Engineer: The surface this nanobody covers is mostly helical, with hydrophobic side chains flanked by acidic ones and a loop at one edge. It belongs to a DUF3802 family protein from Bacillaceae.

Target sequence: MSGSITEAQQRFITRYSDLLKELEDVLAYVSECYIKDDTDIGDRLLRDVMAGILPYDPENMTIVSIFGDDPEALEVLGHFHDAALQAAQVEKLEDTGERMHLLHEILLACYKEWYTVVTRKKADLKTSAES

Starting nanobody: QVQLQESGGGLVQPGGSLRLSCTASESISGFIFIGWYRQISGKERELVARILLIGDPEDYSDSVKGRFTITRDNTKNTVYLQMNSLKRGDTAVYYCNALSTSDGTMGTIWGQGTQVTVSS

Predicted complex (target, then binder):
């Protein structure tokens, strides 16, 4: 029973970590779109990807099962979630400069902190299963 | 629930060609990326090629650039990997993979894999 719960958490955190790594690639492509003045393409991609990531929030049952005893981790996720909410509204921004600021200074900054937390938890769950 | 089905794997001599197909059970319009990873025995899965469905940019690993070409046919919900000038080092299980938001949540989809064997 308890070993089964840990295994489910390990499977989720591994898949979620891989998902977050692919998200970084998508955000790099969004940045390329804005550099090339393909603003409509960048906006659609960013909006769609943010809509897909938003359900992994601080109240998500699986997230709470893994991180619920770590309020600092949930705060980092909260910052990333708030950044993703802003990014989902990217079409409302007026120019490319605002888009690049949102993408690099707000969203990617929060993403990097959250990704670090997630990869640390993945390593911790692996070590616990081995001991 | 979207499924990916690979076909086209098999045995081929060095220098030969194969074309892999990956067909989605539903429209691929909700996909972010679709493409191919491979797993060489004893190694971690690695990217081979993928295509972004908005704007159609292609991403290839360095080891396959110039030899492999990814294409898509939206009318068939299918992505193809044309593999030319195959080498023994290309022997692997090839997996179709997609990043999708089709069900309202971002997630990855994997096919079951198709074996490619390059041997004389």
């Amino acid at each position: 029973m308890s070993g089964s719960i840990t295994e489910a958490q390990q499977r989720f955190i591994t898949r979620y970590s891989d998902l977050l790594k692919e998200l970084e690639d998508v955000l790099a492509y969004v940045s390329e779109c804005y550099i090339k003045d393909d603003t409509d393409i960048g906006d659609r991609l960013l909006r769609d990807v943010m809509a897909g990531i938003l359900p992994y929030d601080p109240e998500n049952m699986t997230i709470v099962s893994i991180f619920g005893d770590d309020p600092e981790a949930l705060e980092v996720l909260g910052h990333f979630h708030d950044a993703a909410l802003q990014a989902a509204q990217v079409e409302k921004l007026e120019d490319t400069g605002e888009r690049m600021h949102l993408l690099h200074e707000i969203l990617l900054a929060c993403y990097k902190e959250w990704y670090t937390v997630v990869t640390r938890k993945k390593a911790d769950l692996k070590t616990s299963a081995e001991s | 629930q979207v499924q990916l089905q690979e076909s086209g794997g098999g045995l081929v001599q060095p220098g030969g060609s194969l074309r892999l197909s990956c067909t989605a059970s539903e429209s691929i319009s909700g996909f972010i990326f679709i493409g191919w990873y491979r797993q060489i025995s004893g190694k971690e899965r690695e990217l081979v090629a993928r295509i972004l469905l908005i704007g159609d940019p292609e991403d290839y690993s360095d080891s396959v650039k110039g030899r492999f070409t990814i294409t898509r046919d939206n009318t068939k919900n299918t992505v193809y990997l044309q593999m030319n000038s195959l080498k023994r080092g290309d022997t692997a299980v090839y997996y179709c993979n997609a990043l999708s938001t089709s069900d309202g949540t971002m997630g990855t989809i994997w096919g079951q894999g198709t074996q490619v064997t390059v041997s004389s």

Analyst: All structures and outcomes here are model predictions, not measurements. Numbering runs sequentially along each chain, not by an antibody scheme.

Engineer: What does p.Leu52Trp do in the binder's CDR2?

Analyst: Predicted binding is much stronger, and the substitution is kept. Leucine lies against target Tyr29 and Leu45, tryptophan against Val26 and Tyr29. Binder Asn97 and Leu99 gain contacts with target Glu22, while binder Ile32 leaves target Val26. The broad ring probably covers this helical face better.

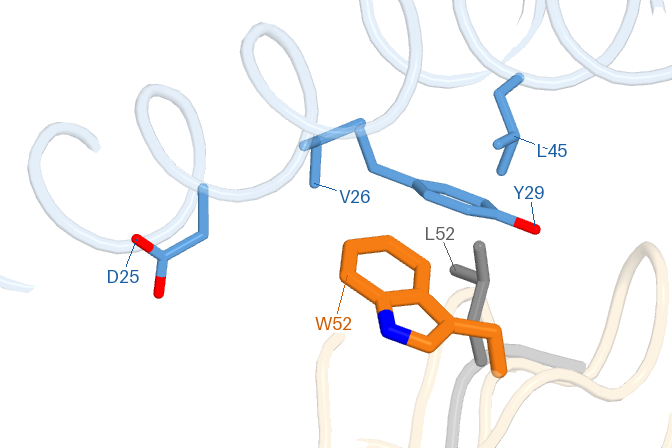
Binder p.Leu52Trp, with the old side chain gray, the new one orange, and target Asp25, Val26, Tyr29 and Leu45 blue. Throughout, dashed lines are the polar contacts of just the one model drawn; the text goes by what most predictions agree on, which may be fewer bonds.

Engineer: And p.Thr108Gly in CDR3?

Analyst: Predicted binding matches the best design so far, so threonine stays. It touches target Leu19 and hydrogen-bonds to Glu22, whereas glycine only grazes them. Those contacts seem dispensable here.

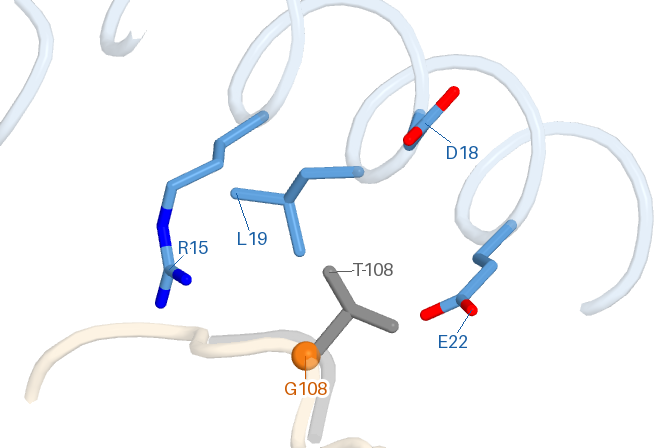
Binder p.Thr108Gly with target Arg15, Asp18, Leu19 and Glu22.

Engineer: How does p.Arg50Met in CDR2 fare?

Analyst: It makes predicted binding much weaker. Arginine forms a salt bridge with target Asp25, which neutral methionine cannot replace. Losing the charge is a plausible cause, but the variant cannot be placed reliably on the target.

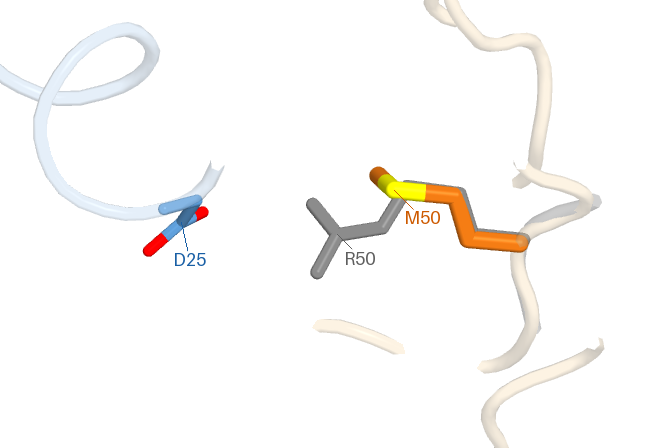
Binder p.Arg50Met laid onto the earlier design's pose, with target Asp25.

Engineer: What about p.Phe33Leu in CDR1?

Analyst: Predicted binding is essentially unchanged, and phenylalanine stays. Its ring rests on target Glu22, which leucine hardly reaches. Binder Asn97 and Leu99 lose that glutamate, but framework Tyr37 gains a hydrogen bond to it, perhaps compensating.

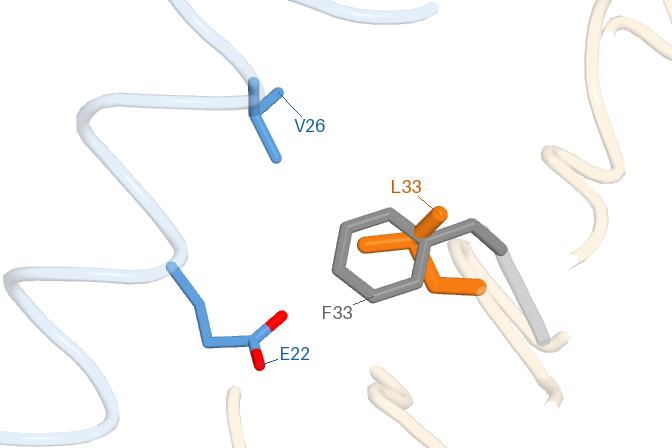
Binder p.Phe33Leu with target Glu22 and Val26.

Engineer: And p.Phe33Trp at the same position?

Analyst: Again predicted binding holds level, so the substitution is not kept. Either ring contacts target Glu22, and the extra bulk brings no evident benefit. Binder Asn97 loses its bond to that residue, and binder Met106 leaves target Val49.

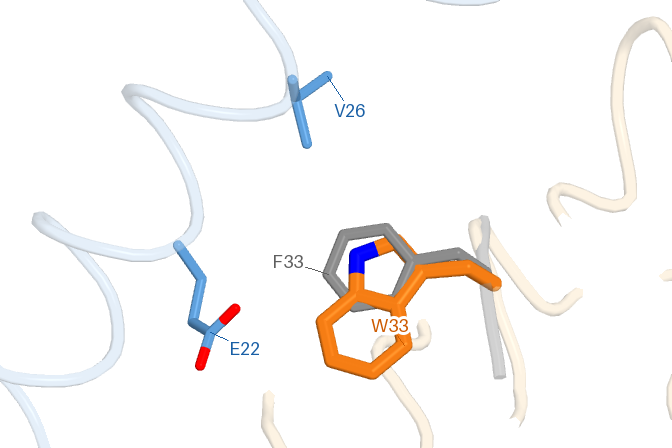
Binder p.Phe33Trp with target Glu22 and Val26.

Engineer: What comes of p.Pro57Ser in CDR2?

Analyst: Predicted binding is stronger, so Ser57 joins Trp52 in the best design so far. Proline sits against target Tyr29, while serine hydrogen-bonds to it. That tyrosine may prefer a small polar partner here.

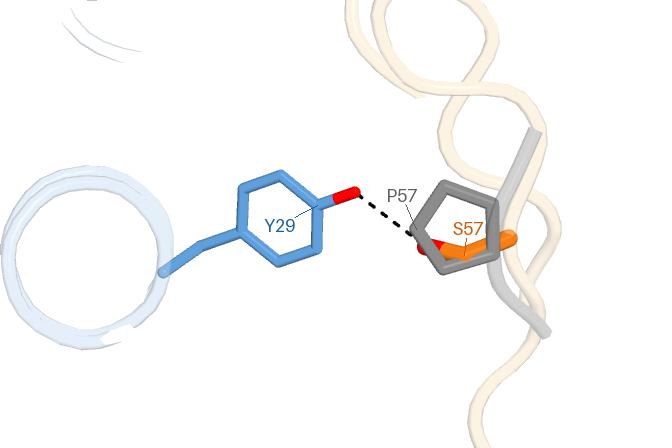
Binder p.Pro57Ser with target Tyr29.

Engineer: How about p.Trp52Ile?

Analyst: This variant is predicted to bind far more weakly. Binder Trp52 now spans target Asp25, Val26, Tyr29 and Leu45, but isoleucine yields no dependable binding arrangement. Like leucine, it probably offers too little surface to match the ring.

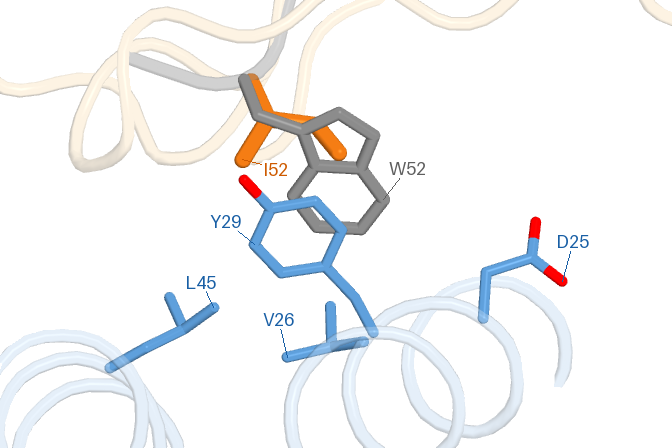
Binder p.Trp52Ile laid onto the earlier design's pose, with target Asp25, Val26, Tyr29 and Leu45.

Engineer: What if p.Phe33Leu comes with p.Gly104Gln in CDR3?

Analyst: Together they weaken predicted binding. Binder Leu33 again scarcely meets target Glu22, which loses hydrogen bonds from binder Asn97 and Thr108. Glutamine, like glycine, only skims target Ala51, Gly52 and Pro55. Since p.Phe33Leu alone is neutral in an earlier design, glutamine or the combination may be responsible.

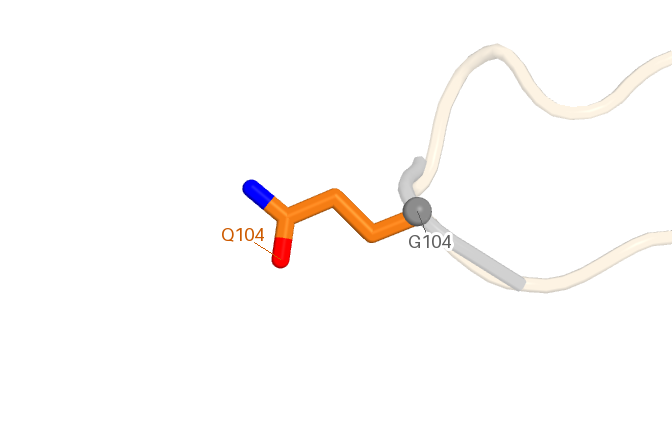
Binder p.Gly104Gln, with no target residue close enough to draw.

Engineer: What does p.Ser57Ile do?

Analyst: Predicted binding becomes much weaker. Isoleucine touches target Tyr29 without serine's hydrogen bond, and binder Thr108 leaves target Leu19. Both proline and isoleucine trail serine, suggesting that the polar contact matters.

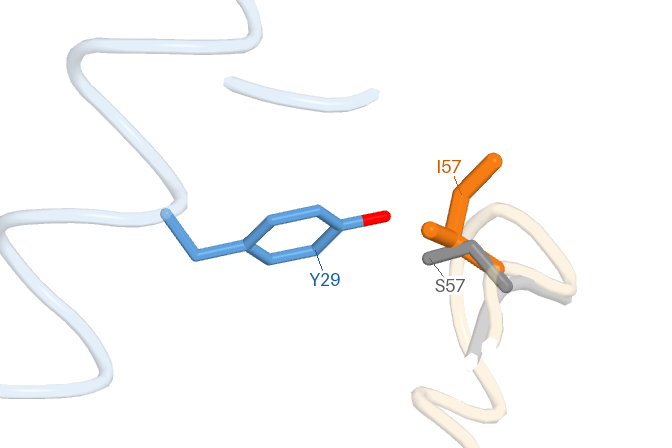
Binder p.Ser57Ile with target Tyr29.

Engineer: And p.Ile54Trp, also in CDR2?

Analyst: The result is far weaker predicted binding. Tryptophan keeps isoleucine's contacts with target Arg44 and Leu45 and adds a backbone-mediated hydrogen bond to Tyr29. However, binder Thr105 loses target Pro55, and binder Thr108 loses target Leu19. The bulk may shift how CDR3 sits.

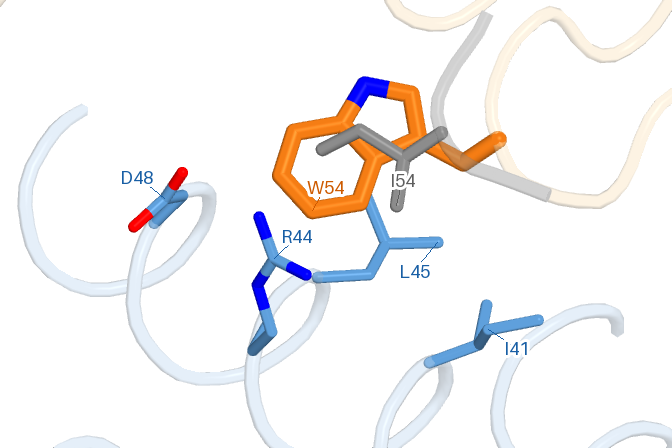
Binder p.Ile54Trp with target Ile41, Arg44, Leu45 and Asp48.

Engineer: How does p.Met106Trp in CDR3 compare?

Analyst: Predicted binding is much weaker. Methionine nestles against target Leu19, Val49 and Gly52, with backbone hydrogen bonds to Gly52 and Tyr56. Tryptophan also reaches target Leu23 and Ile53 but loses both bonds, and binder Thr105 leaves the target loop. The ring probably pushes the backbone out of position.

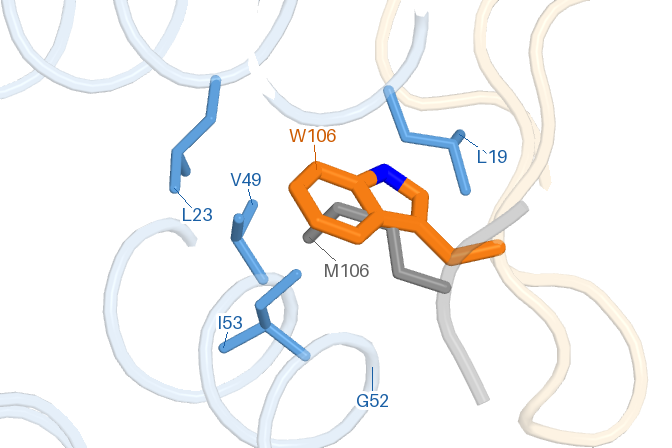
Binder p.Met106Trp with target Leu19, Leu23, Val49, Gly52 and Ile53.

Engineer: What about p.Ile32Phe in CDR1 together with p.Met106Leu?

Analyst: The pair gives stronger predicted binding, and both carry forward. Isoleucine contacts target Leu45, while phenylalanine extends to Asp48 and Val49 too. Leucine preserves methionine's packing and backbone bonds. Target Glu22 gains a hydrogen bond from binder Tyr37 and a salt bridge from Arg50, but loses its contact with binder Leu99 and its bond to Thr108. Fuller hydrophobic coverage may help, though neither substitution can be credited alone.

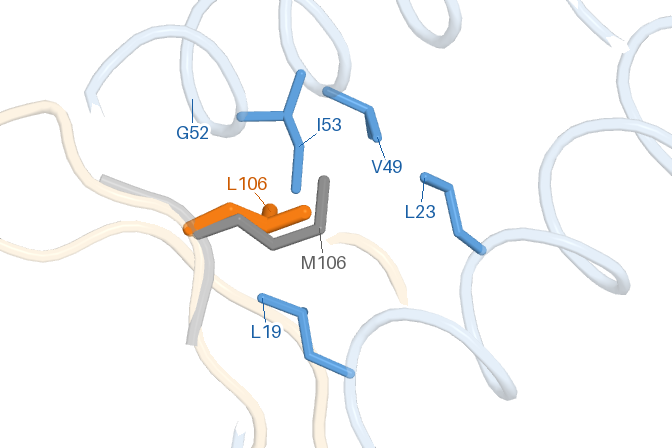
Binder p.Met106Leu with target Leu19, Leu23, Val49, Gly52 and Ile53.

Engineer: And p.Leu106Val?

Analyst: Against the best design so far, predicted binding is much weaker. Valine retains the backbone bonds but loses leucine's contact with target Val49, and binder Tyr37 and Arg50 release target Glu22. This side chain seems too short.

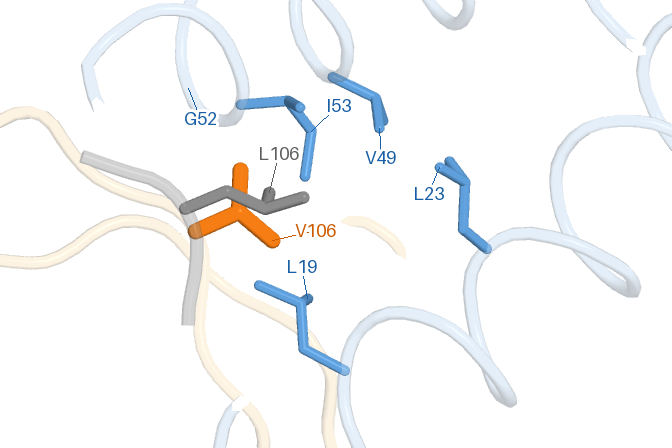
Binder p.Leu106Val with target Leu19, Leu23, Val49, Gly52 and Ile53.

Engineer: What happens with p.Gly55Trp in CDR2?

Analyst: Predicted binding weakens sharply. Glycine only brushes target Tyr29 and Ile41. Tryptophan settles against Ile41, but binder Trp52 loses target Asp25 and binder Leu106 loses target Val49. Accommodating the ring may disturb the wider fit.

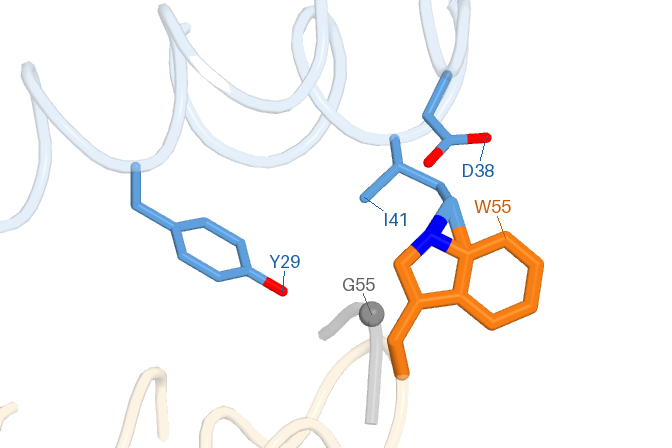
Binder p.Gly55Trp with target Tyr29, Asp38 and Ile41.

Engineer: How about p.Thr105Leu in CDR3?

Analyst: There is no appreciable change in predicted binding, so threonine remains. Both side chains lie against target Pro55 and Tyr56, suggesting that the hydroxyl is unnecessary.

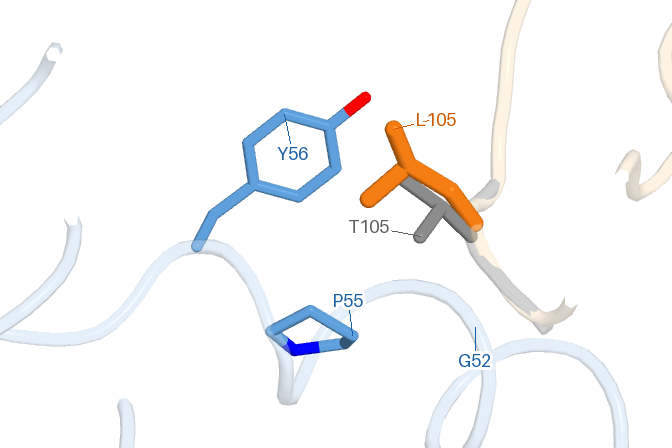
Binder p.Thr105Leu with target Gly52, Pro55 and Tyr56.

Engineer: And p.Asp56Asn in CDR2 with p.Leu99Gln in CDR3?

Analyst: This variant has far weaker predicted binding. Binder position 56 makes no lasting target contact either way. Leucine grazes target Leu19 and Val26, whereas glutamine hydrogen-bonds to Glu22. Meanwhile, binder Tyr37 and Thr108 lose their contacts with that glutamate. Glutamine may compete with them, but the two substitutions' effects cannot be separated.

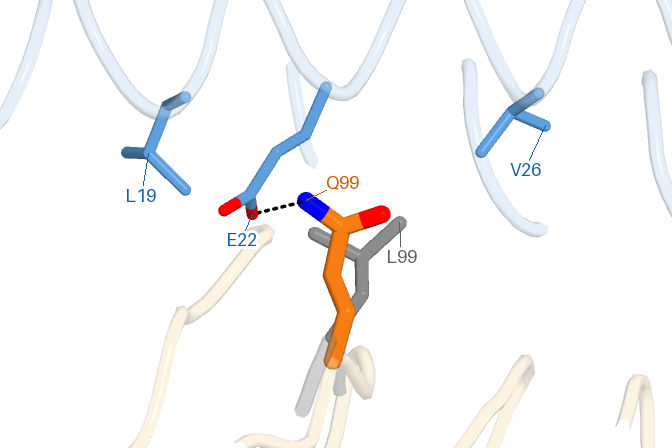
Binder p.Leu99Gln with target Leu19, Glu22 and Val26.

Engineer: What does p.Gly104Pro do?

Analyst: Predicted binding is much weaker. Glycine lightly touches target Ala51, Gly52 and Pro55, and the proline variant has no trustworthy placement, so contacts cannot explain the loss. Glycine's flexibility may help shape CDR3, which also fits the glutamine result.

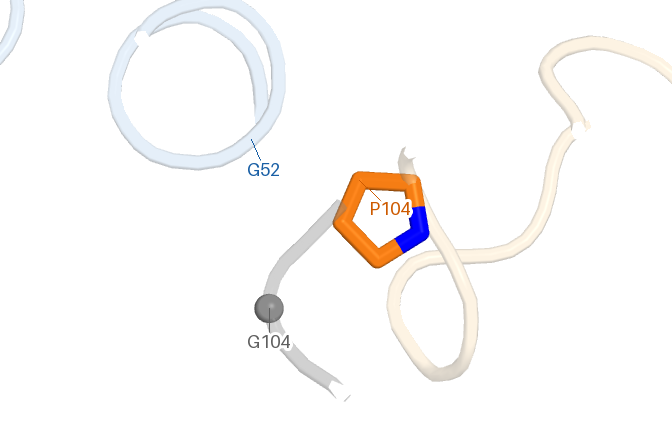
Binder p.Gly104Pro laid onto the earlier design's pose, with target Gly52.

Engineer: Which design is best overall?

Analyst: The one carrying p.Ile32Phe, p.Leu52Trp, p.Pro57Ser and p.Met106Leu. Its predicted binding is much stronger than the starting nanobody's, and its interface is modelled with confidence.

Its sequence: QVQLQESGGGLVQPGGSLRLSCTASESISGFFFIGWYRQISGKERELVARIWLIGDSEDYSDSVKGRFTITRDNTKNTVYLQMNSLKRGDTAVYYCNALSTSDGTLGTIWGQGTQVTVSS

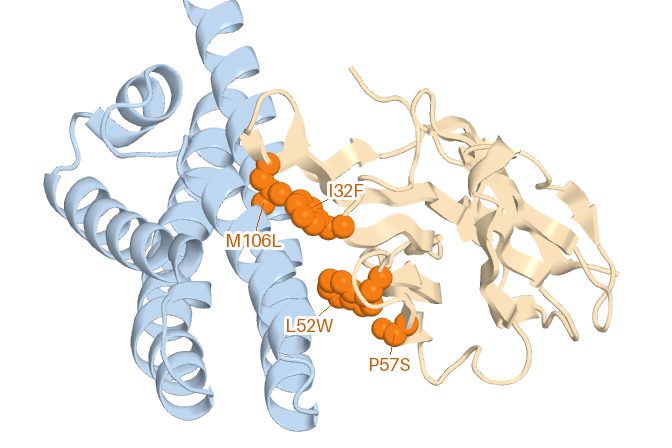
The whole complex, with the target pale blue, the binder pale orange, and side chains that differ from the start as orange spheres.

Engineer: So what does this target want from a binder?

Analyst: In CDR2, the predictions favor a broad aromatic at 52 over target Val26 and Tyr29, a small hydrogen-bonding residue at 57, and arginine at 50 facing target Glu22 and Asp25. At binder position 106, they favor a medium-sized hydrophobic side chain that reaches target Val49 while preserving backbone bonds to Gly52 and Tyr56. Leucine there does best, paired with binder Phe32.

Binder positions 33, 105 and 108 tolerate the single substitutions tried. The predictions argue against tryptophan at binder positions 54, 55 or 106, valine at 106, replacing Gly104, and combining p.Asp56Asn with p.Leu99Gln. An added contact seems worth having only if the rest of the interface stays well seated.